A binder for this fimbrial protein from Escherichia coli faced a problem of mixed chemistry. The site offered an open groove, with oily side chains lining its floor and backbone groups along its edges that needed hydrogen-bond partners. The starting design, a 79-residue minibinder, laid its first strand into this groove and rested a helix alongside.

Target sequence: TNTVIDIKALSCDVNTPELPVSLSSAMGINADTTFQGMNSTSPEVNFNIELTCDTGTNIAIRFEGNTINGNKSILKLIDQDNSASGVGVQILDKNRNAITFNQPDYILQMSNIQQSQISLPFNARYIQTGSTVTPGKADAEATFYLLFP

Starting binder: PKKPTAADEGKNGRYIRRTIRFQPGIRSEIKKVPGSPAEDDDDALFYLEYAGQRIYVTRKELREDEAEFRRLQRRQQRQ

Predicted complex (target, then binder):
Amino acid sequence: TNTVIDIKALSCDVNTPELPVSLSSAMGINADTTFQGMNSTSPEVNFNIELTCDTGTNIAIRFEGNTINGNKSILKLIDQDNSASGVGVQILDKNRNAITFNQPDYILQMSNIQQSQISLPFNARYIQTGSTVTPGKADAEATFYLLFP
Amino acid sequence: PKKPTAADEGKNGRYIRRTIRFQPGIRSEIKKVPGSPAEDDDDALFYLEYAGQRIYVTRKELREDEAEFRRLQRRQQRQ
């Protein structure tokens, strides 16, 4: 008789449905002392993508978002009333290099993991994109995709 | 937002997609309100511009805000 073997692909689940990342306290980043010209940045803030995984899983990631013209490493702020101007948002990888959004390739993060609880580390920051920075709300969104090759 | 490419579907067509939301904002430099208590007094009053509004805060509130940001940075760091 034939035996049916059901081979399950190894994978992870993301522990949270949404990932809020505060780049400042509630009062915001001081524009006058922080942004000294194009490409000036605010202090980096760590964040982690927390996963629950099958052991042995390989994990790859890519990011998408609405980037500024001419620089796929910088997210535009959400267009809303009283929004700040002259700044955008960057995500940095574990080596402190700015990630590039909207690329088709996934970047391998870990392979053959030996633990079920995995934390993928990143940083984020505001970056000056205009000659002047005006105060206001500075919200941005990114989407990340995980694949388990 | 675009659908993932065919490469995004993985071995059994599975991938995970989630949103990251960055916030909250950029403010002006903080200035002391004339006539309020001395600058080092907990009740000294300051103002800042944010989102088209002038917001008044005390020295105490400013210290609490700074402490909150430091806690946020520590909570998000792995040390």

The structures and binding effects described here were all computed, and none was measured. Each design was built on the current lead and compared with it, beginning with the starting binder.

The first design combined P4->Y and Y15->R, at loop positions that both lay against target Y145. After these changes, the binder was predicted to bind about as before, and the start remained the lead. Y4 reached target L108, L147 and P149, while R15 kept Y145 but approached the like-charged target R62. Gain and repulsion may have cancelled.

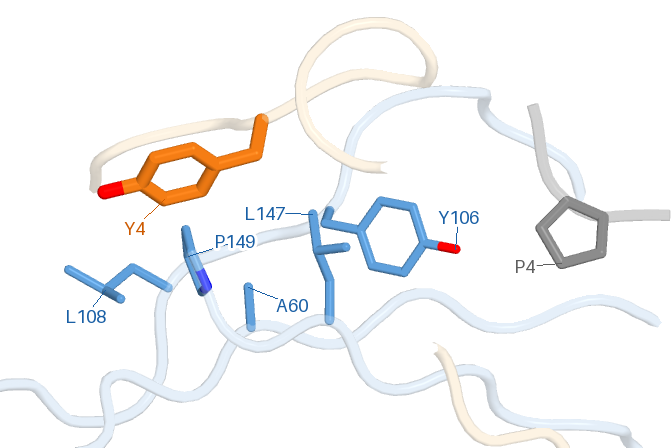
P4->Y near target L108, L147 and P149, with the old side chain gray, the new one orange and target residues blue. Each close-up shows one of several predicted models, with close polar atoms joined by dashes; a bond that most other predictions lack is treated as absent in the text.

Next came T19->S and I26->R. Strand residue T19 touched target E141, and loop residue I26 nestled among target A31, F35, V87 and Y126. The computed effect was unfavorable for binding. The pose shifted, S19 lost its contact with E141, and R26 merely grazed target A26. A charge was probably hard to accommodate in that largely nonpolar pocket.

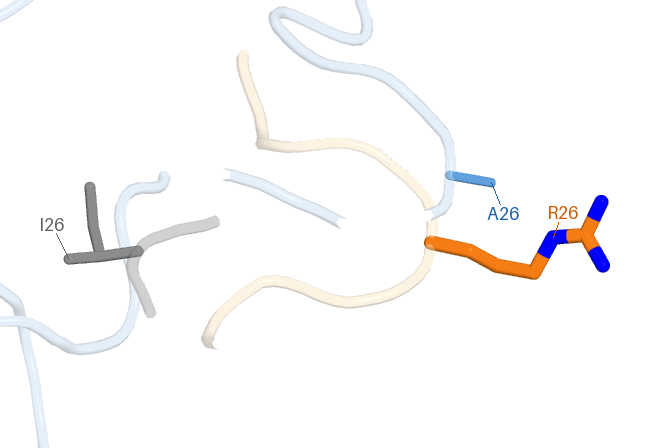
I26->R, with the old binder overlaid on the new pose and target A26 drawn.

I26->V changed the same pocket residue, alongside E29->D, whose glutamate lay close to the like-charged target D32. In the model, this pair seemed favorable to binding, and it became the current lead. V26 kept target A31 and F35 and its backbone bond to target G136, while D29 gained a hydrogen bond to target N30. The shorter acid may have eased repulsion, though neither change was tested alone.

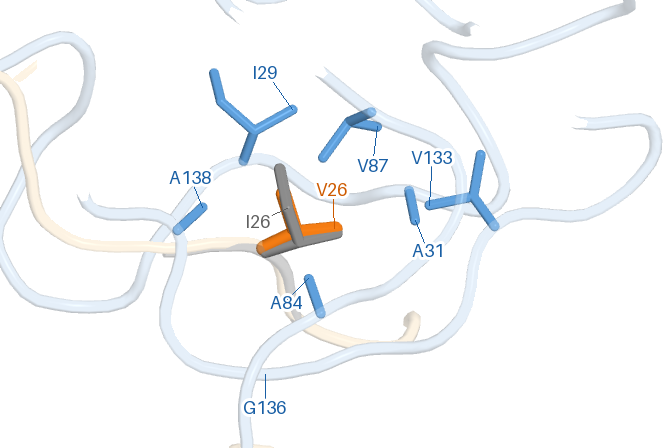
I26->V among target A31, A84, V87 and G136.

The following design carried I20->L and S28->Y. I20 pointed from the strand into target L19, F47, F63 and F144, whereas loop residue S28 only brushed target N30, D32 and P135. Relative to the current lead, this was predicted to be a poorer binder. L20 kept the same neighbors and Y28 leaned on P135, so the contacts offered no clear explanation.

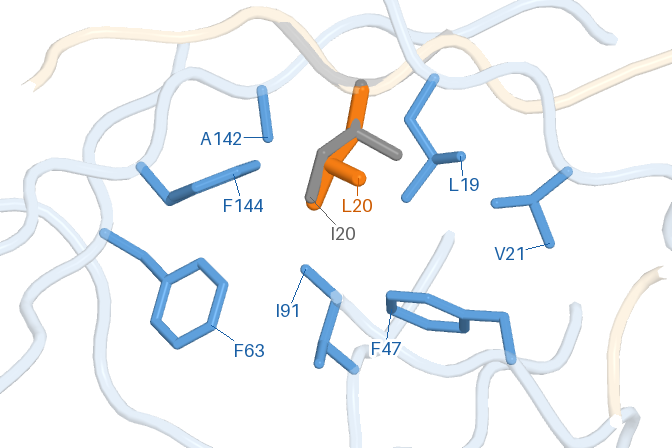
I20->L beside target L19, F47, F63 and F144.

G25->Y was paired with D65->F. The backbone of loop residue G25 bonded to target I29 and Y126, and helix residue D65 hydrogen-bonded to target S25 and the backbone of target M27. Predicted affinity was greatly reduced. Y25 touched target G28, G136 and K137 but lost the Y126 bond, and F65 retained only packing against M27. Crowding at the glycine and the loss of the aspartate's bonds could both have contributed.

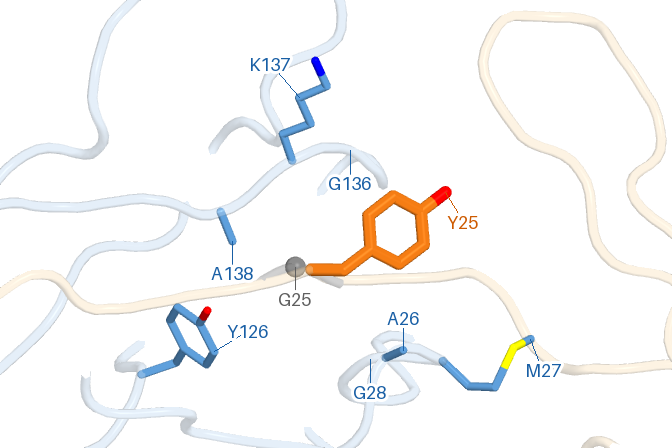
G25->Y near target G28, Y126, G136 and K137.

I20->M revisited the buried strand position, together with Q76->H, where the helix met target N46. Afterward, the binder was expected to bind much as before, and the lead stayed. M20 kept the isoleucine's neighbors and added target I91 and the side chain of target A142, while H76 preserved a bond to the N46 backbone. The pocket apparently had room for a flexible nonpolar chain.

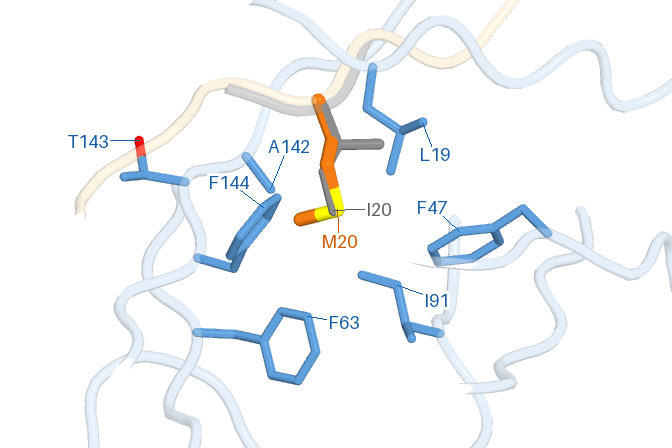
I20->M among target F47, F63, I91 and F144.

In the next design, A6->G altered a loop residue with no lasting target contact, and D65->E lengthened the acid bonded to target S25 and M27. The predicted effect on binding was unfavorable. E65 still touched M27 but lost both hydrogen bonds. Since the charge was unchanged, the aspartate's exact reach probably mattered, although a cost from the more flexible glycine could not be excluded.

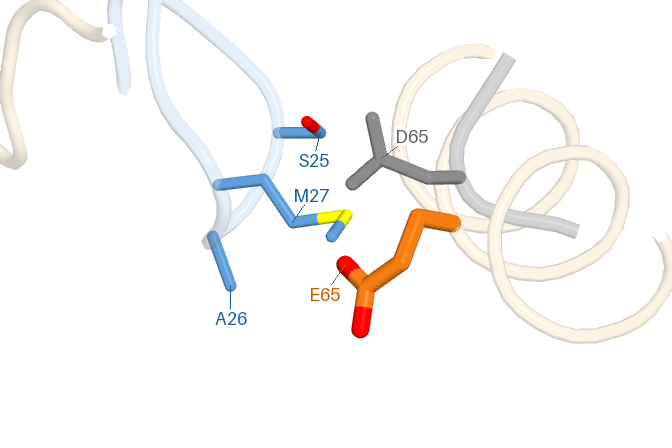
D65->E beside target S25, A26 and M27.

P24->R and F69->W were then made together. Loop residue P24 rested on target S24 and A26, and helix residue F69 on target S24 and P43. The pair appeared favorable to binding in the prediction and became the current lead, which also retained V26 and D29. R24 hydrogen-bonded to target S22 and the backbone of target S24, and its own backbone, now with the amide hydrogen that proline lacks, bonded to target D139. W69 spread across target S22 through S25 and V45. Either change, or both, may have helped by engaging this serine-rich edge.

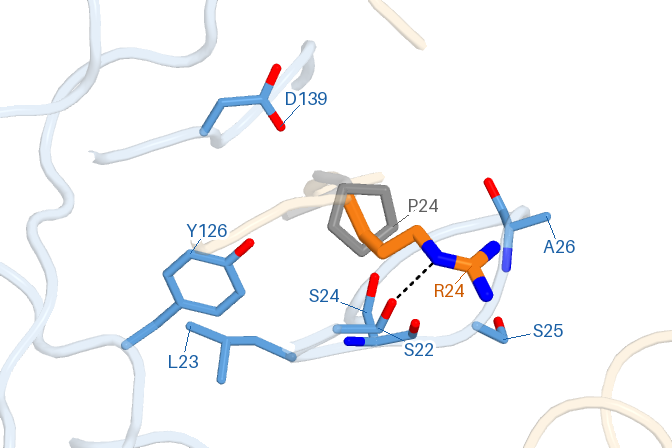
P24->R alongside target S22, S24, S25 and D139.

Another design joined E9->D, at a loop position with no steady partner, to R18->V. Strand residue R18 formed a salt bridge with target D13 and lay against target V14, P17 and F144. Compared with the current lead, the result was a computed equivalent and was set aside. V18 gave up the salt bridge but kept its backbone bond to F144 and reached target I49, suggesting that nonpolar contact could serve here.

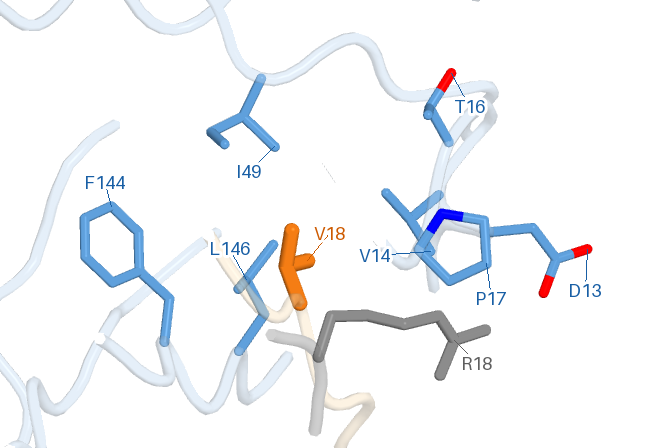
R18->V near target D13, V14, P17 and I49.

D8->M replaced a loop residue that formed a salt bridge with target R62 and a hydrogen bond with target Y106, while V26->L enlarged the side chain touching target A31, A84 and P135. Modelled affinity was essentially unchanged, so neither was kept. M8 lost both bonds, and L26 extended to target F35, V87 and Y126. The pocket seemed to accept aliphatic residues of several sizes.

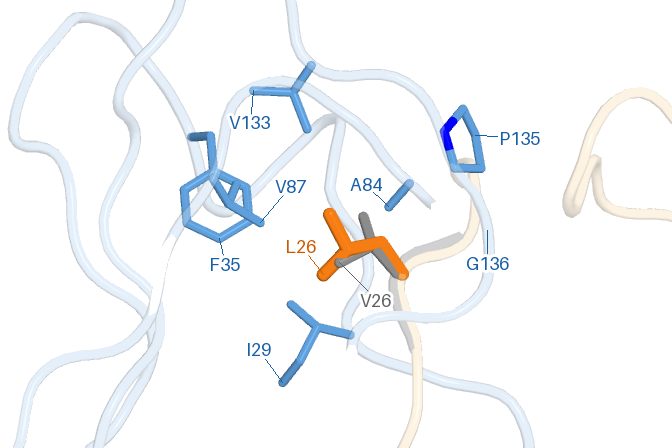
V26->L among target I29, F35, A84 and V87.

R27->Y came with Y50->N. Loop residue R27 ran along target M27, G28 and N30, and Y50, on the second strand, covered target G136 and K137. With these changes the binder was predicted to bind as before, and the lead stood. Y27 preserved the backbone bonds to target I29 and A31, while N50 traded its former contacts for a bond to the G136 backbone. The main chain may have mattered most at position 27.

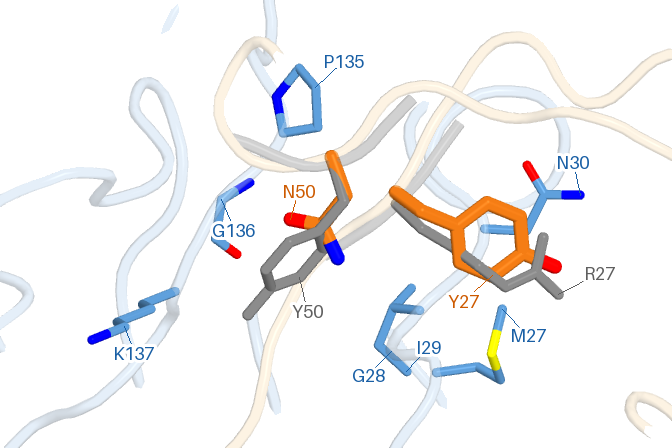
R27->Y and Y50->N near target M27, N30, G136 and K137.

A7->M and Q79->K lay near opposite ends of the binder, where A7 skimmed target P104, Y106 and L147, and Q79 skimmed target N48, E50 and S119. Their computed effect was neutral, and they were not retained. M7 found target S11 and F148, but binder D8 lost its bonds and K79 had no steady partner. These peripheral contacts were perhaps interchangeable.

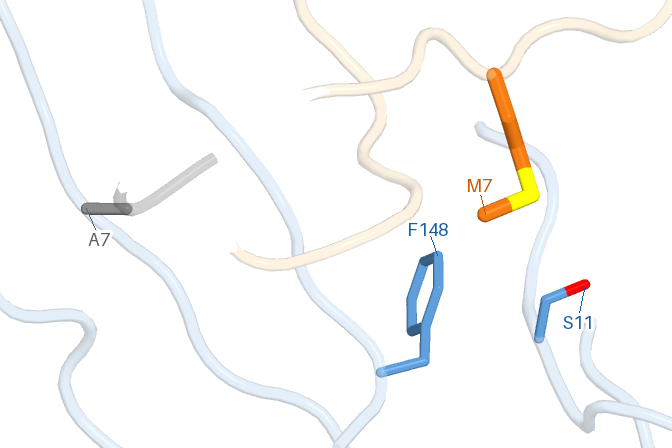
A7->M, with the old binder overlaid on the new pose, near target S11 and F148.

The next pair was D29->A and A51->E. D29 hydrogen-bonded to target N30 and touched target D32, while loop residue A51 met target N82 and made a backbone bond to target P135. Placed in the current lead, the pair seemed unfavorable to predicted binding. A29 kept only a backbone bond to D32, and E51 lost the P135 bond. Losing the N30 contact was a plausible cause, but the new glutamate may have shared responsibility.

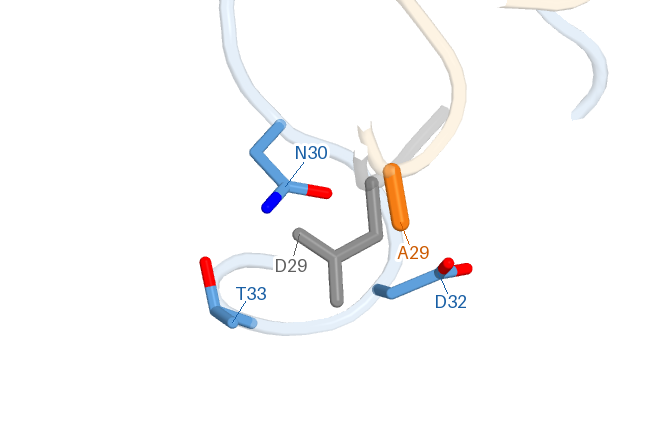
D29->A beside target N30, D32 and T33.

K11->F changed a loop residue resting on target P149, and E68->G a helix residue with no stable target contact. Relative to the current lead, the model gave an equivalent binder, which was not adopted. F11 added target L147, but that extra nonpolar contact was possibly too small to matter, or was offset by putting glycine in a helix.

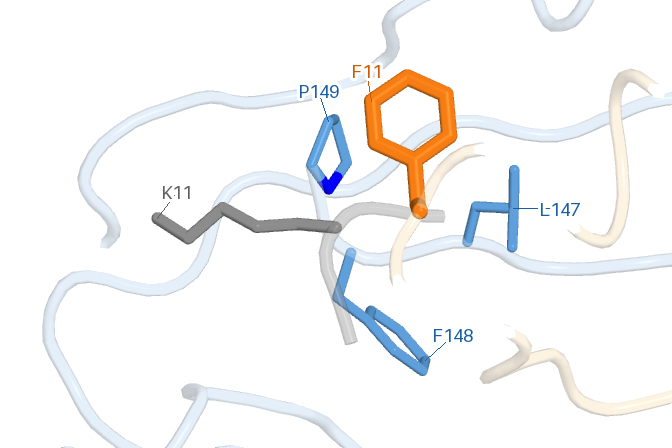
K11->F near target L147, F148 and P149.

V26->K and W69->F changed the pocket residue beside target A31, A84 and P135 and the helix residue covering target S22 through S25. Expected affinity fell sharply. The pose shifted, K26 only grazed target A26, and F69 made no lasting contact. Earlier leads had accommodated F69, and arginine at 26 had accompanied a similar shift, so the charge in the pocket was the likelier cause.

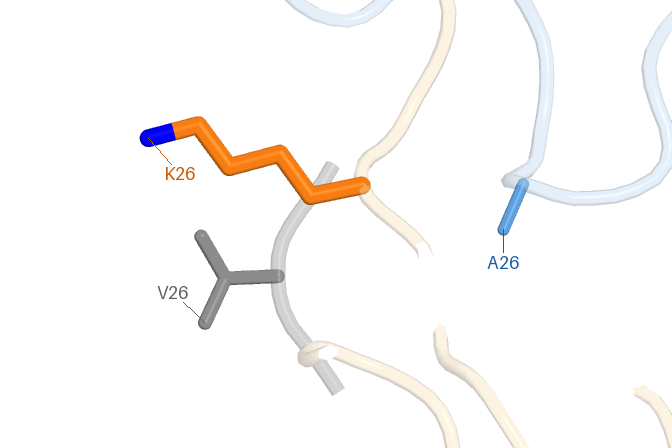
V26->K, with the old binder overlaid on the new pose and target A26 drawn.

R21->Q and F22->I were neighbors on the first strand. R21 formed a salt bridge with target E18, and F22 reached deep among target F47, L75, V89, I91 and A124. After the changes, the binder was predicted to bind about as tightly, leaving the lead in place. The salt bridge and several deep contacts disappeared, yet both residues kept their backbone pairing. That pairing, with I22 still against target V21, L23 and V89, may have sufficed.

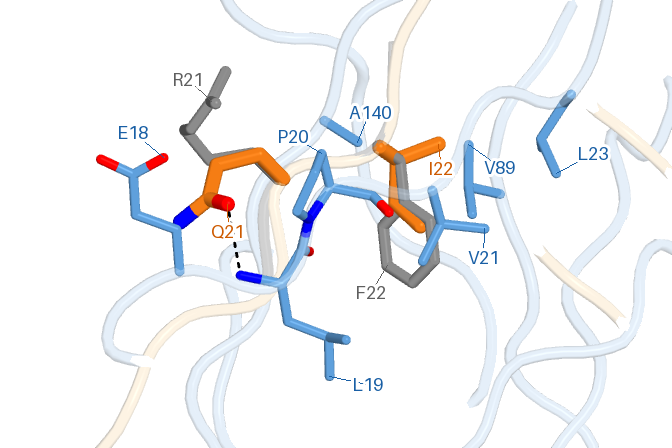
R21->Q and F22->I near target E18, V21, L23 and V89.

D8->M, again removing the partner of target R62 and Y106, was combined with R14->H, at a loop residue bonded to target S11. The predicted effect was neutral, and neither change was carried forward. M8 lay against Y106 and H14 against target F148. As before, the D8 salt bridge appeared dispensable.

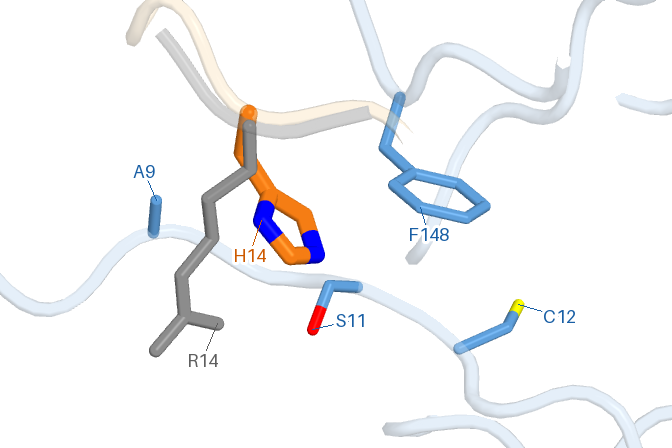
R14->H near target S11 and F148.

R24->F and D65->W replaced the residues bonded to target S22 and S24, and to target S25, A26 and M27, respectively. In the model, the pair seemed strongly unfavorable to binding. F24 still covered S22, S25 and A26 but could make no side-chain hydrogen bonds, and W65 only rested on M27. Every replacement of D65 had lost its bonds and fared worse, pointing to that aspartate, although none was tested alone.

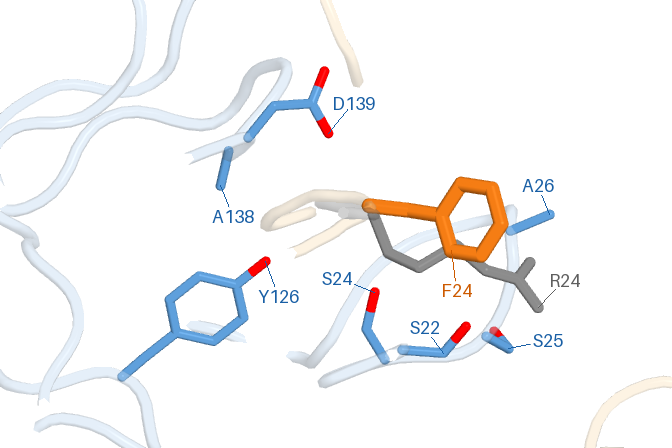
R24->F beside target S22, S24, S25 and A26.

The best design overall therefore carried P24->R, I26->V, E29->D and F69->W. It was predicted to bind far better than the start, with a confidently modelled interface.

Final binder: PKKPTAADEGKNGRYIRRTIRFQRGVRSDIKKVPGSPAEDDDDALFYLEYAGQRIYVTRKELREDEAEWRRLQRRQQRQ

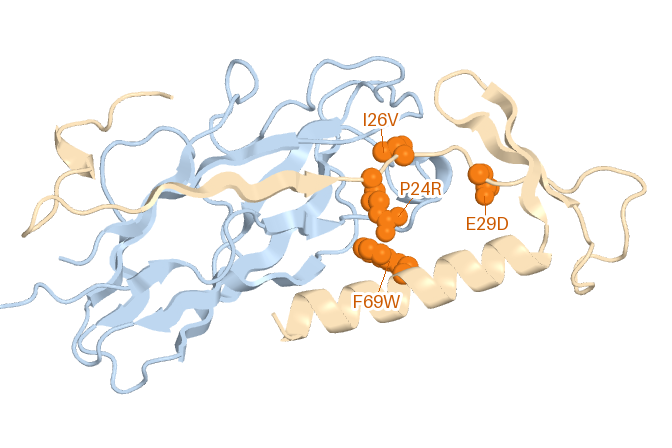
The final complex, with the target pale blue, the binder pale orange and side chains that differ from the start as orange spheres.

For this target, the predictions favored a strand paired through its backbone along binder positions 16 to 23, with nonpolar side chains in the groove: isoleucine or methionine at 20, and phenylalanine or isoleucine at 22. The loop beyond it did best with glycine at 25, an aliphatic residue at 26, and aspartate at 29 facing target N30. Along target S22 to M27, they favored arginine at 24 together with tryptophan at 69, and the short, hydrogen-bonding aspartate at 65.

The main things to avoid were a positive charge at 26, a longer or aromatic residue at 65 and, less certainly, bulk at 25. The salt bridges from binder positions 8, 18 and 21 seemed replaceable, and extra nonpolar contacts near the binder's N terminus brought no clear predicted gain. Because all changes came in pairs, these preferences for single positions remained inferences.